Client: How does an antibody Fv hold a site where acidic and basic side chains crowd among small hydrophobic ones, across strands, loops and helices? The target is a YbaB/EbfC family DNA-binding protein from Clostridia.

Target: MFISMGKLGQQLEELQVDAIKIKVRVVKADSAVELVLNGLQQVQEISFGRGAAALWNKGELAAVIKEAFNEGVLESRRLLRDEVTRKTGITLPHVPGLF

Starting Fv: VH: QVQLQQSGAELARPGASVKLSCKASGYTSTDQRVNWVKQRTGQGLEWIGEISDGFDKVYYNEKFKGKATLTADKSSSTAYMQLSSLTSEDSAVYFCTRGAYESYVYFLPFAYWGQGTLVTVSA VL: QAVVTQESALTTSPGETVTLTCRSSTGAVTTANDVNWVQEKPDHLFTGLIGGTSKRFPGVPARFSGSLIGDKAALTITGAQTEDEAIYFCALNDVRTAVFGGGTKLTVL

Predicted structure:
């Protein structure tokens, strides 16, 4: 099906609303860190589990948090790309840092 | 090999409470996320809730809030579900389940299943 | 809460490819629903097959694959075997909840 520019604009607005509903849960280091992000990569929840104290004592907690966040961002962007394709039929190129 | 061993069958009166257990073995992780599922005879599955004692979190299906209480004992790798104010509607087989991965993206984890615990509430 | 709908029964033959589907009353099924597929064999023998829409759990035969087709989740058995005769449930989640479908009884003749 051919999508007009007007219909594409409407679908993009709907996508932004729908992106907030997408959720990504990332758990790292044996339940030390949990993050929940939405499809716009906004952090919804951060939780520290029992493993976090051990990581803090070893000086490793910040690195684990960084890994969890970066993985969550990558997954959130992948889900957003999939939703764009489903809604519009347009496959976005993978552009590091954007999609 | 992951194994989930559930407690034995329960026979209870209406209005009573029962506490079911689910013990895990074959895992190397100390954190345990356990889901509980209800199956009535000839019917499908209902998700009851999830407990993770590593994050001190419990999530319930709204239908089971007030009916089910999930707890866990990390030292024994055992999860518990207490069912309160029993009625005939609570007669079912109850399963515990656990995931196969503790990956960077947490999946809803119905990988490994216990053998089930039959609960019978006599009228 | 969403209603998750599956075919009540399907029949296939050994060696054939069969596809089971899973639909949500609230809209299209997406990867955000983190679809799981579970097999029930007689006497309440439950085995997880697929999580995260398409990821096979350890030890699950390669003939089982999960995907999205249109607005539905799908479990495909490529080259069905007689031992695949079972009831198959899908489950959809939204981070903090899960809803099971009614199950599909697969007969392999």
């Amino acid at each position: 099906m051919f999508i007009s520019m007007g219909k594409l604009g409407q679908q993009l607005e709907e996508l932004q609303v729908d992106a907030i509903k997408i959720k990504v849960r990332v758990v790292k280091a044996d339940s030390a860190v949990e993050l929940v992000l939405n499809g716009l990569q906004q952090v919804q929840e951060i939780s520290f589990g029992r493993g976090a104290a051990a990581l803090w004592n070893k000086g490793e907690l910040a690195a684990v948090i960084k890994e969890a966040f970066n993985e969550g961002v990558l997954e959130s962007r992948r889900l957003l790309r999939d939703e764009v394709t489903r809604k519009t039929g347009i496959t976005l190129p993978h552009v590091p840092g954007l999609f | 090999q992951v194994q989930l061993q559930q407690s034995g069958a329960e026979l209870a009166r209406p209005g009573a409470s029962v506490k079911l257990s689910c013990k895990a073995s074959g895992y190397t992780s100390t954190d345990q996320r356990v889901n509980w599922v209800k199956q009535r005879t000839g019917q499908g599955l209902e998700w009851i809730g999830e407990i993770s004692d590593g994050f001190d979190k419990v999530y319930y299906n709204e239908k089971f809030k007030g009916k089910a209480t999930l707890t866990a004992d990390k030292s024994s790798s055992t999860a518990y579900m207490q069912l309160s104010s029993l009625t005939s509607e609570d007669s079912a087989v109850y399963f515990c389940t656990r995931g196969a991965y503790e990956s960077y993206v947490y999946f809803l984890p119905f990988a490994y299943w216990g053998q089930g615990t039959l609960v019978t509430v006599s009228a | 809460q969403a209603v998750v709908t599956q075919e009540s029964a399907l029949t296939t033959s050994p060696g054939e490819t069969v596809t089971l589907t899973c639909r949500s009353s609230t809209g299209a099924v997406t990867t955000a629903n983190d679809v799981n597929w579970v097999q029930e064999k007689p006497d309440h023998l439950f085995t997880g097959l697929i999580g995260g829409t398409s990821k096979r759990f350890p030890g699950v035969p390669a003939r089982f694959s999960g995907s999205l087709i249109g607005d539905k989740a799908a479990l495909t058995i490529t080259g069905a075997q007689t031992e695949d005769e079972a009831i198959y449930f899908c489950a959809l989640n939204d981070v903090r909840t899960a809803v099971f479908g009614g199950g599909t009884k697969l007969t392999v003749l």

Consultant: Every binding verdict here is computed from predicted structures, with nothing measured. Numbering runs sequentially along each chain. I mark binder residues heavy or light; the rest are the target's.

Client: What is predicted for binding with heavy p.Asp53Gln/p.Lys57His?

Consultant: Decline. Originally, heavy Asp53's backbone hydrogen-bonds to Arg50, while heavy Lys57 forms salt bridges with Glu34 and Glu45 and hydrogen-bonds to Ser47. The variant has no reliable placement, but a shorter, mostly neutral histidine probably suits those acids poorly.

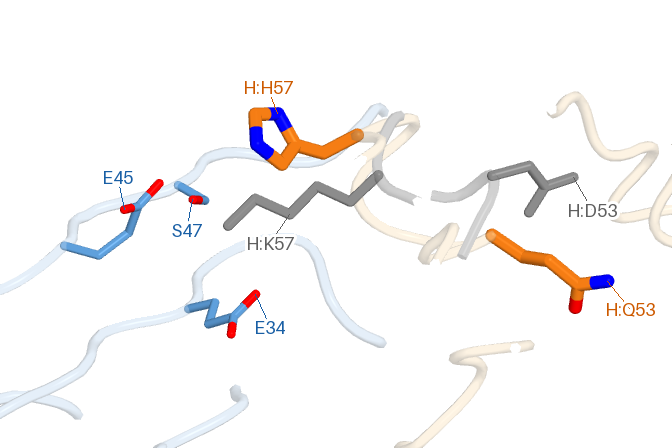
Heavy p.Asp53Gln/p.Lys57His near Glu34, Glu45 and Ser47, with old side chains gray, new ones orange and target residues blue. Throughout, dashed lines are the polar contacts of just the one model drawn; the description keeps to bonds found in a majority of the models.

Client: Is heavy p.Gly54Val/p.Lys57Gly worth keeping?

Consultant: No, predicted binding declines sharply, and the pose is uncertain. Glycine cannot supply the lysine's salt bridges, and valine may disturb heavy Gly54's backbone hydrogen bond with Arg50. This step cannot separate the two.

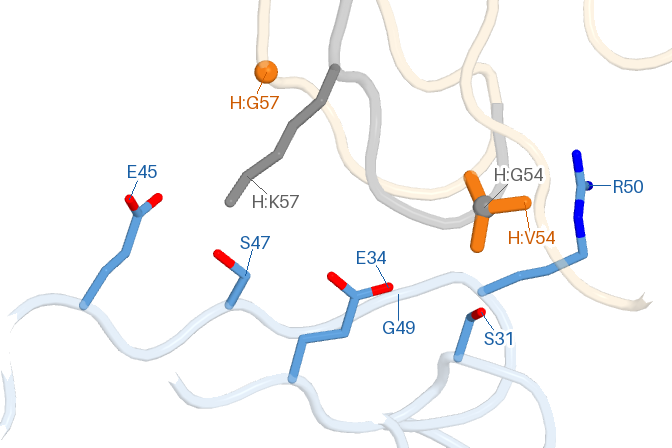
Heavy p.Gly54Val/p.Lys57Gly with Glu34, Glu45 and Arg50.

Client: Does heavy p.Asp31Glu/p.Gly54Ala weaken or strengthen the grip?

Consultant: Neither; the modelled grip is essentially unchanged. Heavy Glu31 only grazes Ser31, where aspartate made a hydrogen bond, but heavy Ala54 keeps the backbone bond to Arg50, and heavy Arg33 gains a salt bridge with Glu34.

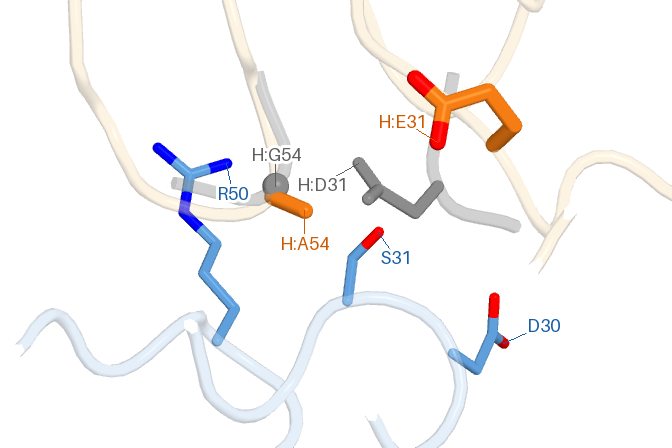
Heavy p.Asp31Glu/p.Gly54Ala with Asp30, Ser31 and Arg50.

Client: What affinity change is expected for heavy p.Phe55Tyr/p.Tyr59Phe?

Consultant: A large decrease. Heavy Phe55 nestles against Val27, Ser31 through Glu34, and Ser47 through Gly49, whereas heavy Tyr59 merely brushes Arg25 and Glu45. That niche may not accommodate an added hydroxyl, though two substitutions and no dependable pose leave the cause open.

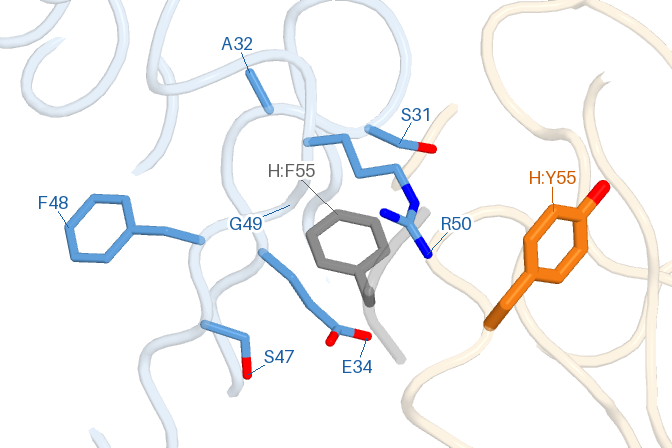
Heavy p.Phe55Tyr, laid onto the earlier pose, with Ser31, Glu34 and Phe48.

Client: In the model, does heavy p.Val105Ile/p.Tyr106Gln tighten or loosen the complex?

Consultant: It tightens the modelled complex and replaces the start as the running best. Heavy Val105 rests against Glu75; the larger isoleucine also reaches Val24, Val26 and Glu71. Heavy Gln106 keeps tyrosine's backbone pairing with Arg25, touches Val24 and hydrogen-bonds to Lys23's backbone. Either substitution could be responsible.

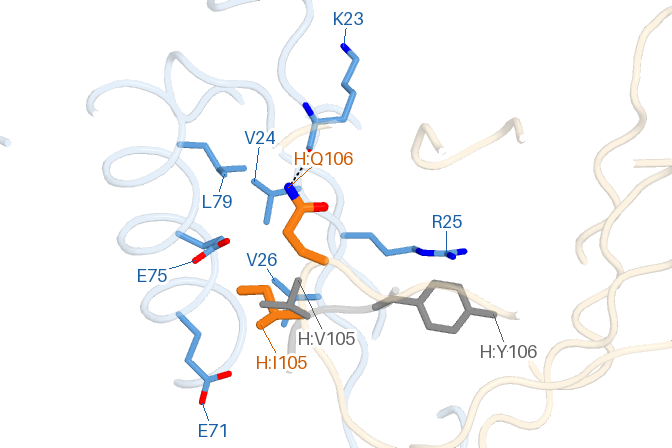
Heavy p.Val105Ile/p.Tyr106Gln with Val24, Arg25 and Glu75, the old binder laid onto the new pose.

Client: True or false: heavy p.Glu102Tyr/p.Tyr104Arg costs some binding.

Consultant: True, predicted binding is lost. Heavy Tyr102 removes a like charge near Asp30 but finds no lasting contact. Heavy Arg104 loses tyrosine's packing and backbone bond with Val27, and heavy Gln106's backbone bond to Arg25 also goes, suggesting the loop loosens from the strand.

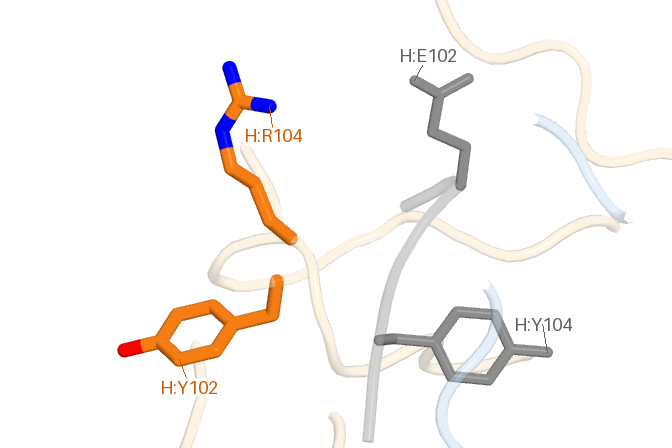
Heavy p.Glu102Tyr/p.Tyr104Arg, the old binder laid onto the new pose, with no target residue close enough to draw.

Client: A verdict on the predicted effect of heavy p.Gly54Asn?

Consultant: Decline. Glycine pairs backbone to backbone with Arg50; asparagine hydrogen-bonds to the backbones of Ser31 and Arg50. However, heavy Ser103 loses its bond to Ala29, and heavy Ile105 leaves Glu71. Fitting the larger residue may shift the binder.

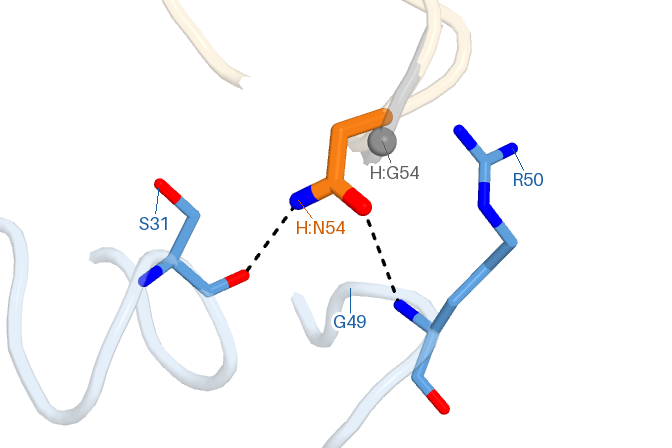
Heavy p.Gly54Asn with Ser31, Gly49 and Arg50.

Client: Would heavy p.Arg33Leu/p.Phe55Arg be worth adopting?

Consultant: No, computed binding declines. Replacing heavy Arg33 relieves a like charge near Arg25 but sacrifices the Glu34 salt bridge. Heavy Arg55 holds none of phenylalanine's contacts, plausibly because a flexible, charged chain replaces a ring poorly.

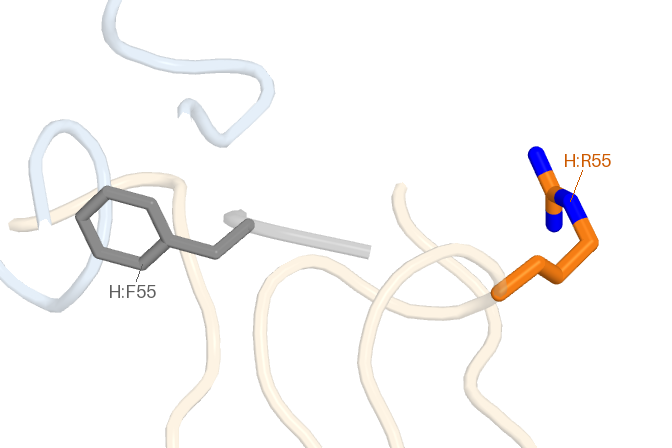
Heavy p.Phe55Arg, the old binder laid onto the new pose, with no target residue within drawing range.

Client: Does light p.Asp34Tyr/p.Arg96Tyr weaken or strengthen the grip?

Consultant: It strengthens the predicted grip, and both join the running best. Light Tyr34 lies against Leu79, where aspartate had no stable partner. Light Tyr96 trades arginine's Glu45 salt bridge for a hydrogen bond, and light Thr31 gains a bond to Asp82. Better coverage of the helix may explain the gain.

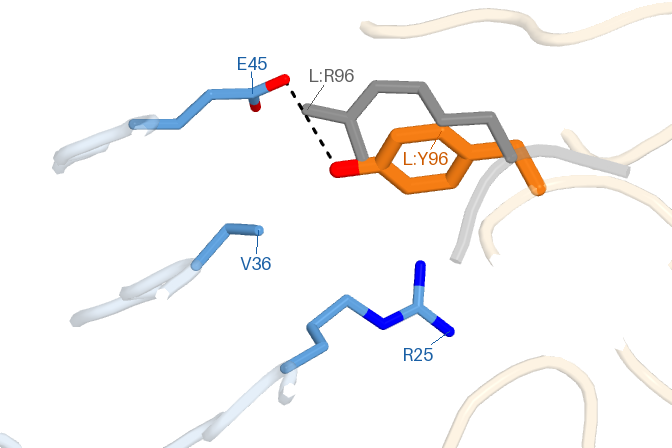
Light p.Arg96Tyr with Arg25, Val36 and Glu45.

Client: What is the expected affinity change for heavy p.Tyr104Asn?

Consultant: None to speak of, so it is not kept. The Val27 backbone bond persists. Asparagine exchanges packing against Val27 for contact with Lys28 and a hydrogen bond to Glu71, while heavy Ser103 loses Lys28 and Ala29. These changes seem to cancel.

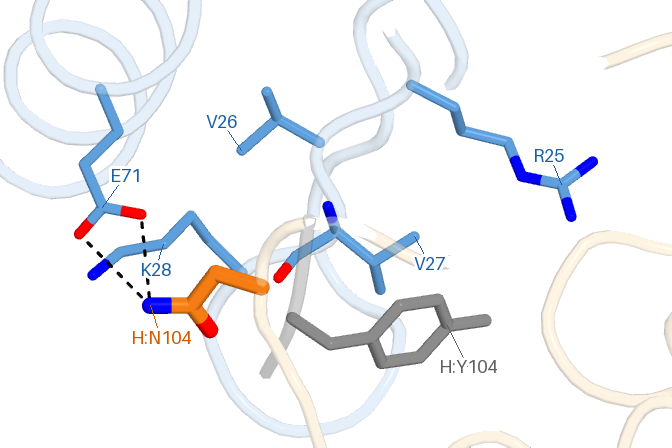
Heavy p.Tyr104Asn with Val27, Lys28 and Glu71.

Client: Does heavy p.Glu50Arg/light p.Ala28Leu tighten or loosen the modelled complex?

Consultant: It loosens it in the model. Light Leu28 extends alanine's Arg86 contact to Lys87, but heavy Glu50's salt bridge with Arg25 disappears, as does heavy Arg33's with Glu34. Reversing a charge beside Arg25 probably outweighs the added packing.

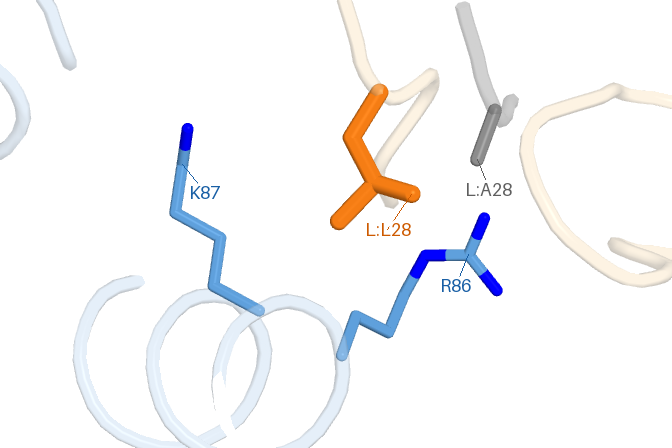
Light p.Ala28Leu with Arg86 and Lys87.

Client: True or false: heavy p.Phe107Tyr/light p.Tyr34Arg sacrifices binding.

Consultant: True, by prediction. Heavy Tyr107 loses phenylalanine's packing against Arg25, and light Arg34 leaves Leu79 to hydrogen-bond with Lys23's backbone. Either lost aromatic contact could matter.

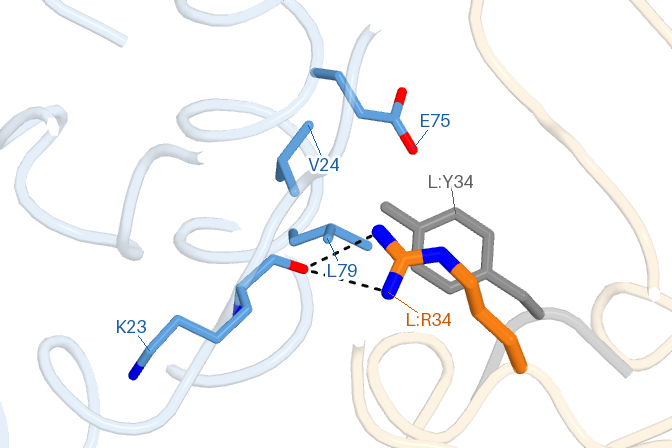
Light p.Tyr34Arg with Lys23, Glu75 and Leu79.

Client: What is predicted for heavy p.Tyr104Gly?

Consultant: Improvement, making this the running best. Glycine keeps the Val27 backbone bond but gives up the ring's packing there, and heavy Ile105 loses Val26. The contacts do not explain the gain; glycine may let the loop adopt a less strained shape.

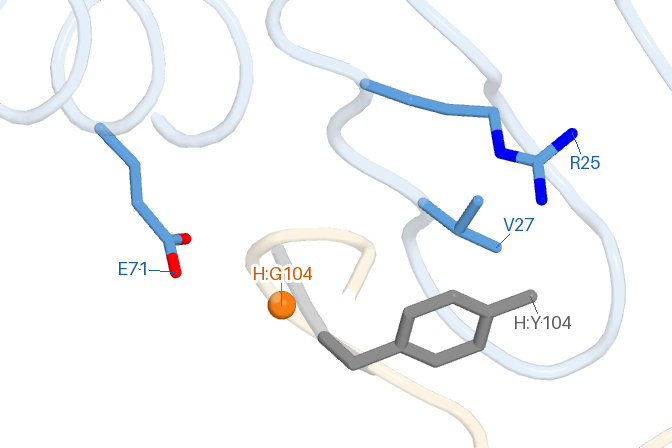
Heavy p.Tyr104Gly with Arg25, Val27 and Glu71.

Client: Is heavy p.Asp53Ser/p.Gln106Arg one to keep?

Consultant: No, predicted binding declines. Heavy Asp53 by now forms a salt bridge with Arg50, which serine hardly reaches. Heavy Arg106 leans on Arg25 and Val27 but lacks glutamine's backbone bond to Arg25. Both losses plausibly contribute.

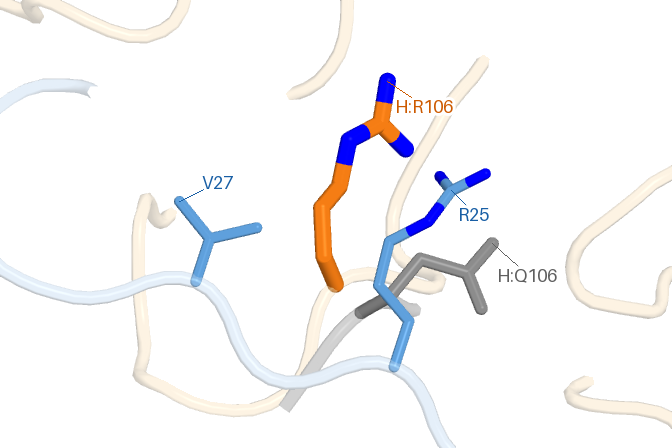
Heavy p.Gln106Arg with Arg25 and Val27.

Client: Is the grip weaker or stronger with light p.Tyr34Phe?

Consultant: Neither; the computed grip barely moves, and tyrosine stays. In the running best its hydroxyl bonds to Glu75. Phenylalanine loses that bond, keeps Leu79 and adds Lys23, suggesting the ring matters more than the hydroxyl.

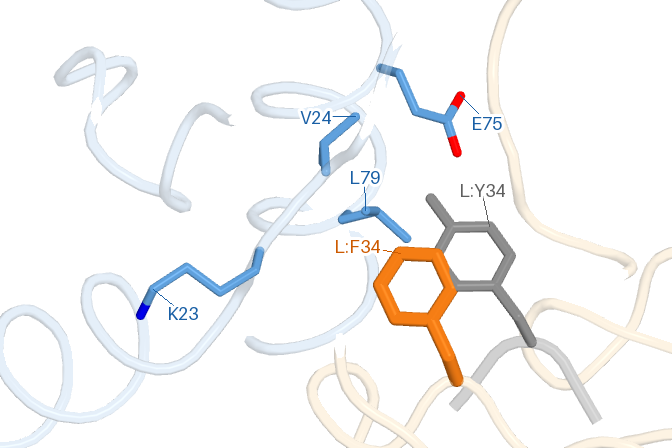
Light p.Tyr34Phe with Lys23, Glu75 and Leu79.

Client: How is affinity expected to change with heavy p.Phe55Gln/p.Ser103Leu?

Consultant: A large predicted decrease. Heavy Gln55 hydrogen-bonds to Ser47 and Ser31's backbone but covers much less of phenylalanine's niche. Heavy Leu103 loses serine's bond to Ala29's backbone. Heavy Lys57's bridge to Glu34 and heavy Gln106's pairing with Arg25 also break, so both loops appear disturbed.

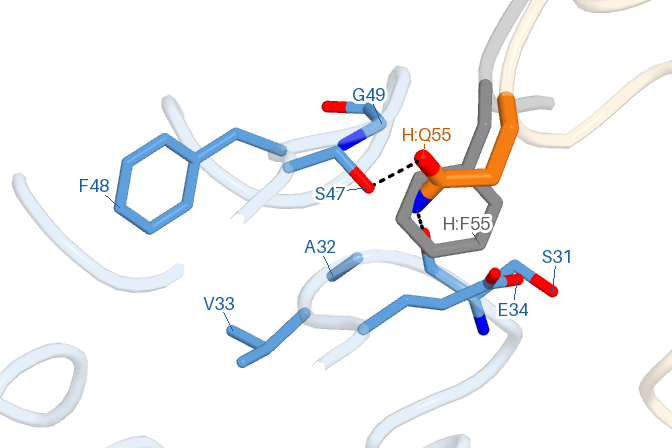
Heavy p.Phe55Gln with Ser31, Glu34 and Ser47.

Client: Which design is best overall?

Consultant: The one carrying heavy p.Tyr104Gly/p.Val105Ile/p.Tyr106Gln and light p.Asp34Tyr/p.Arg96Tyr. Its predicted binding is far better than the start's, with moderate confidence in the interface.

Final Fv: VH: QVQLQQSGAELARPGASVKLSCKASGYTSTDQRVNWVKQRTGQGLEWIGEISDGFDKVYYNEKFKGKATLTADKSSSTAYMQLSSLTSEDSAVYFCTRGAYESGIQFLPFAYWGQGTLVTVSA VL: QAVVTQESALTTSPGETVTLTCRSSTGAVTTANYVNWVQEKPDHLFTGLIGGTSKRFPGVPARFSGSLIGDKAALTITGAQTEDEAIYFCALNDVYTAVFGGGTKLTVL

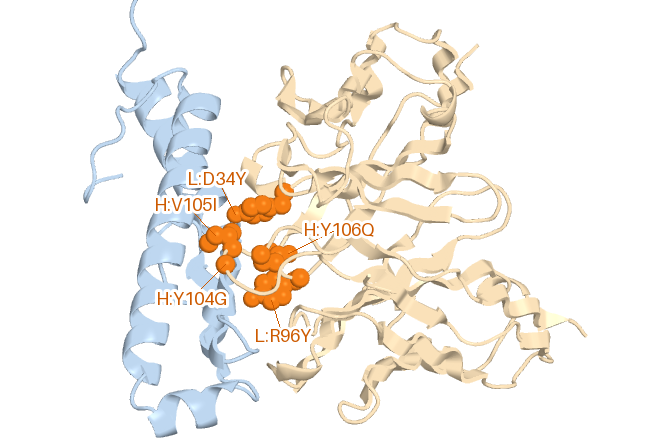
The whole final complex, target pale blue and binder pale orange, with side chains that differ from the start as orange spheres.

Client: What does this target want from a binder?

Consultant: The predictions favor phenylalanine at heavy 55, supported by complementary charges: heavy Lys57 facing Glu34 and Glu45, heavy Glu50 facing Arg25, and heavy Asp53 facing Arg50. They favor backbone pairing with Val27 and Arg25 through heavy Gly104 and heavy Gln106, with hydrophobic heavy Ile105 between them. They also favor an aromatic ring at light 34 against Leu79, with light Tyr96 bonding to Glu45.

They argue against anything larger than alanine at heavy 54, more polar replacements at heavy 55, removing heavy Lys57, and arginine at heavy 50, 104 or 106 or light 34. Most of these lessons come from paired substitutions, so each position's share remains an inference.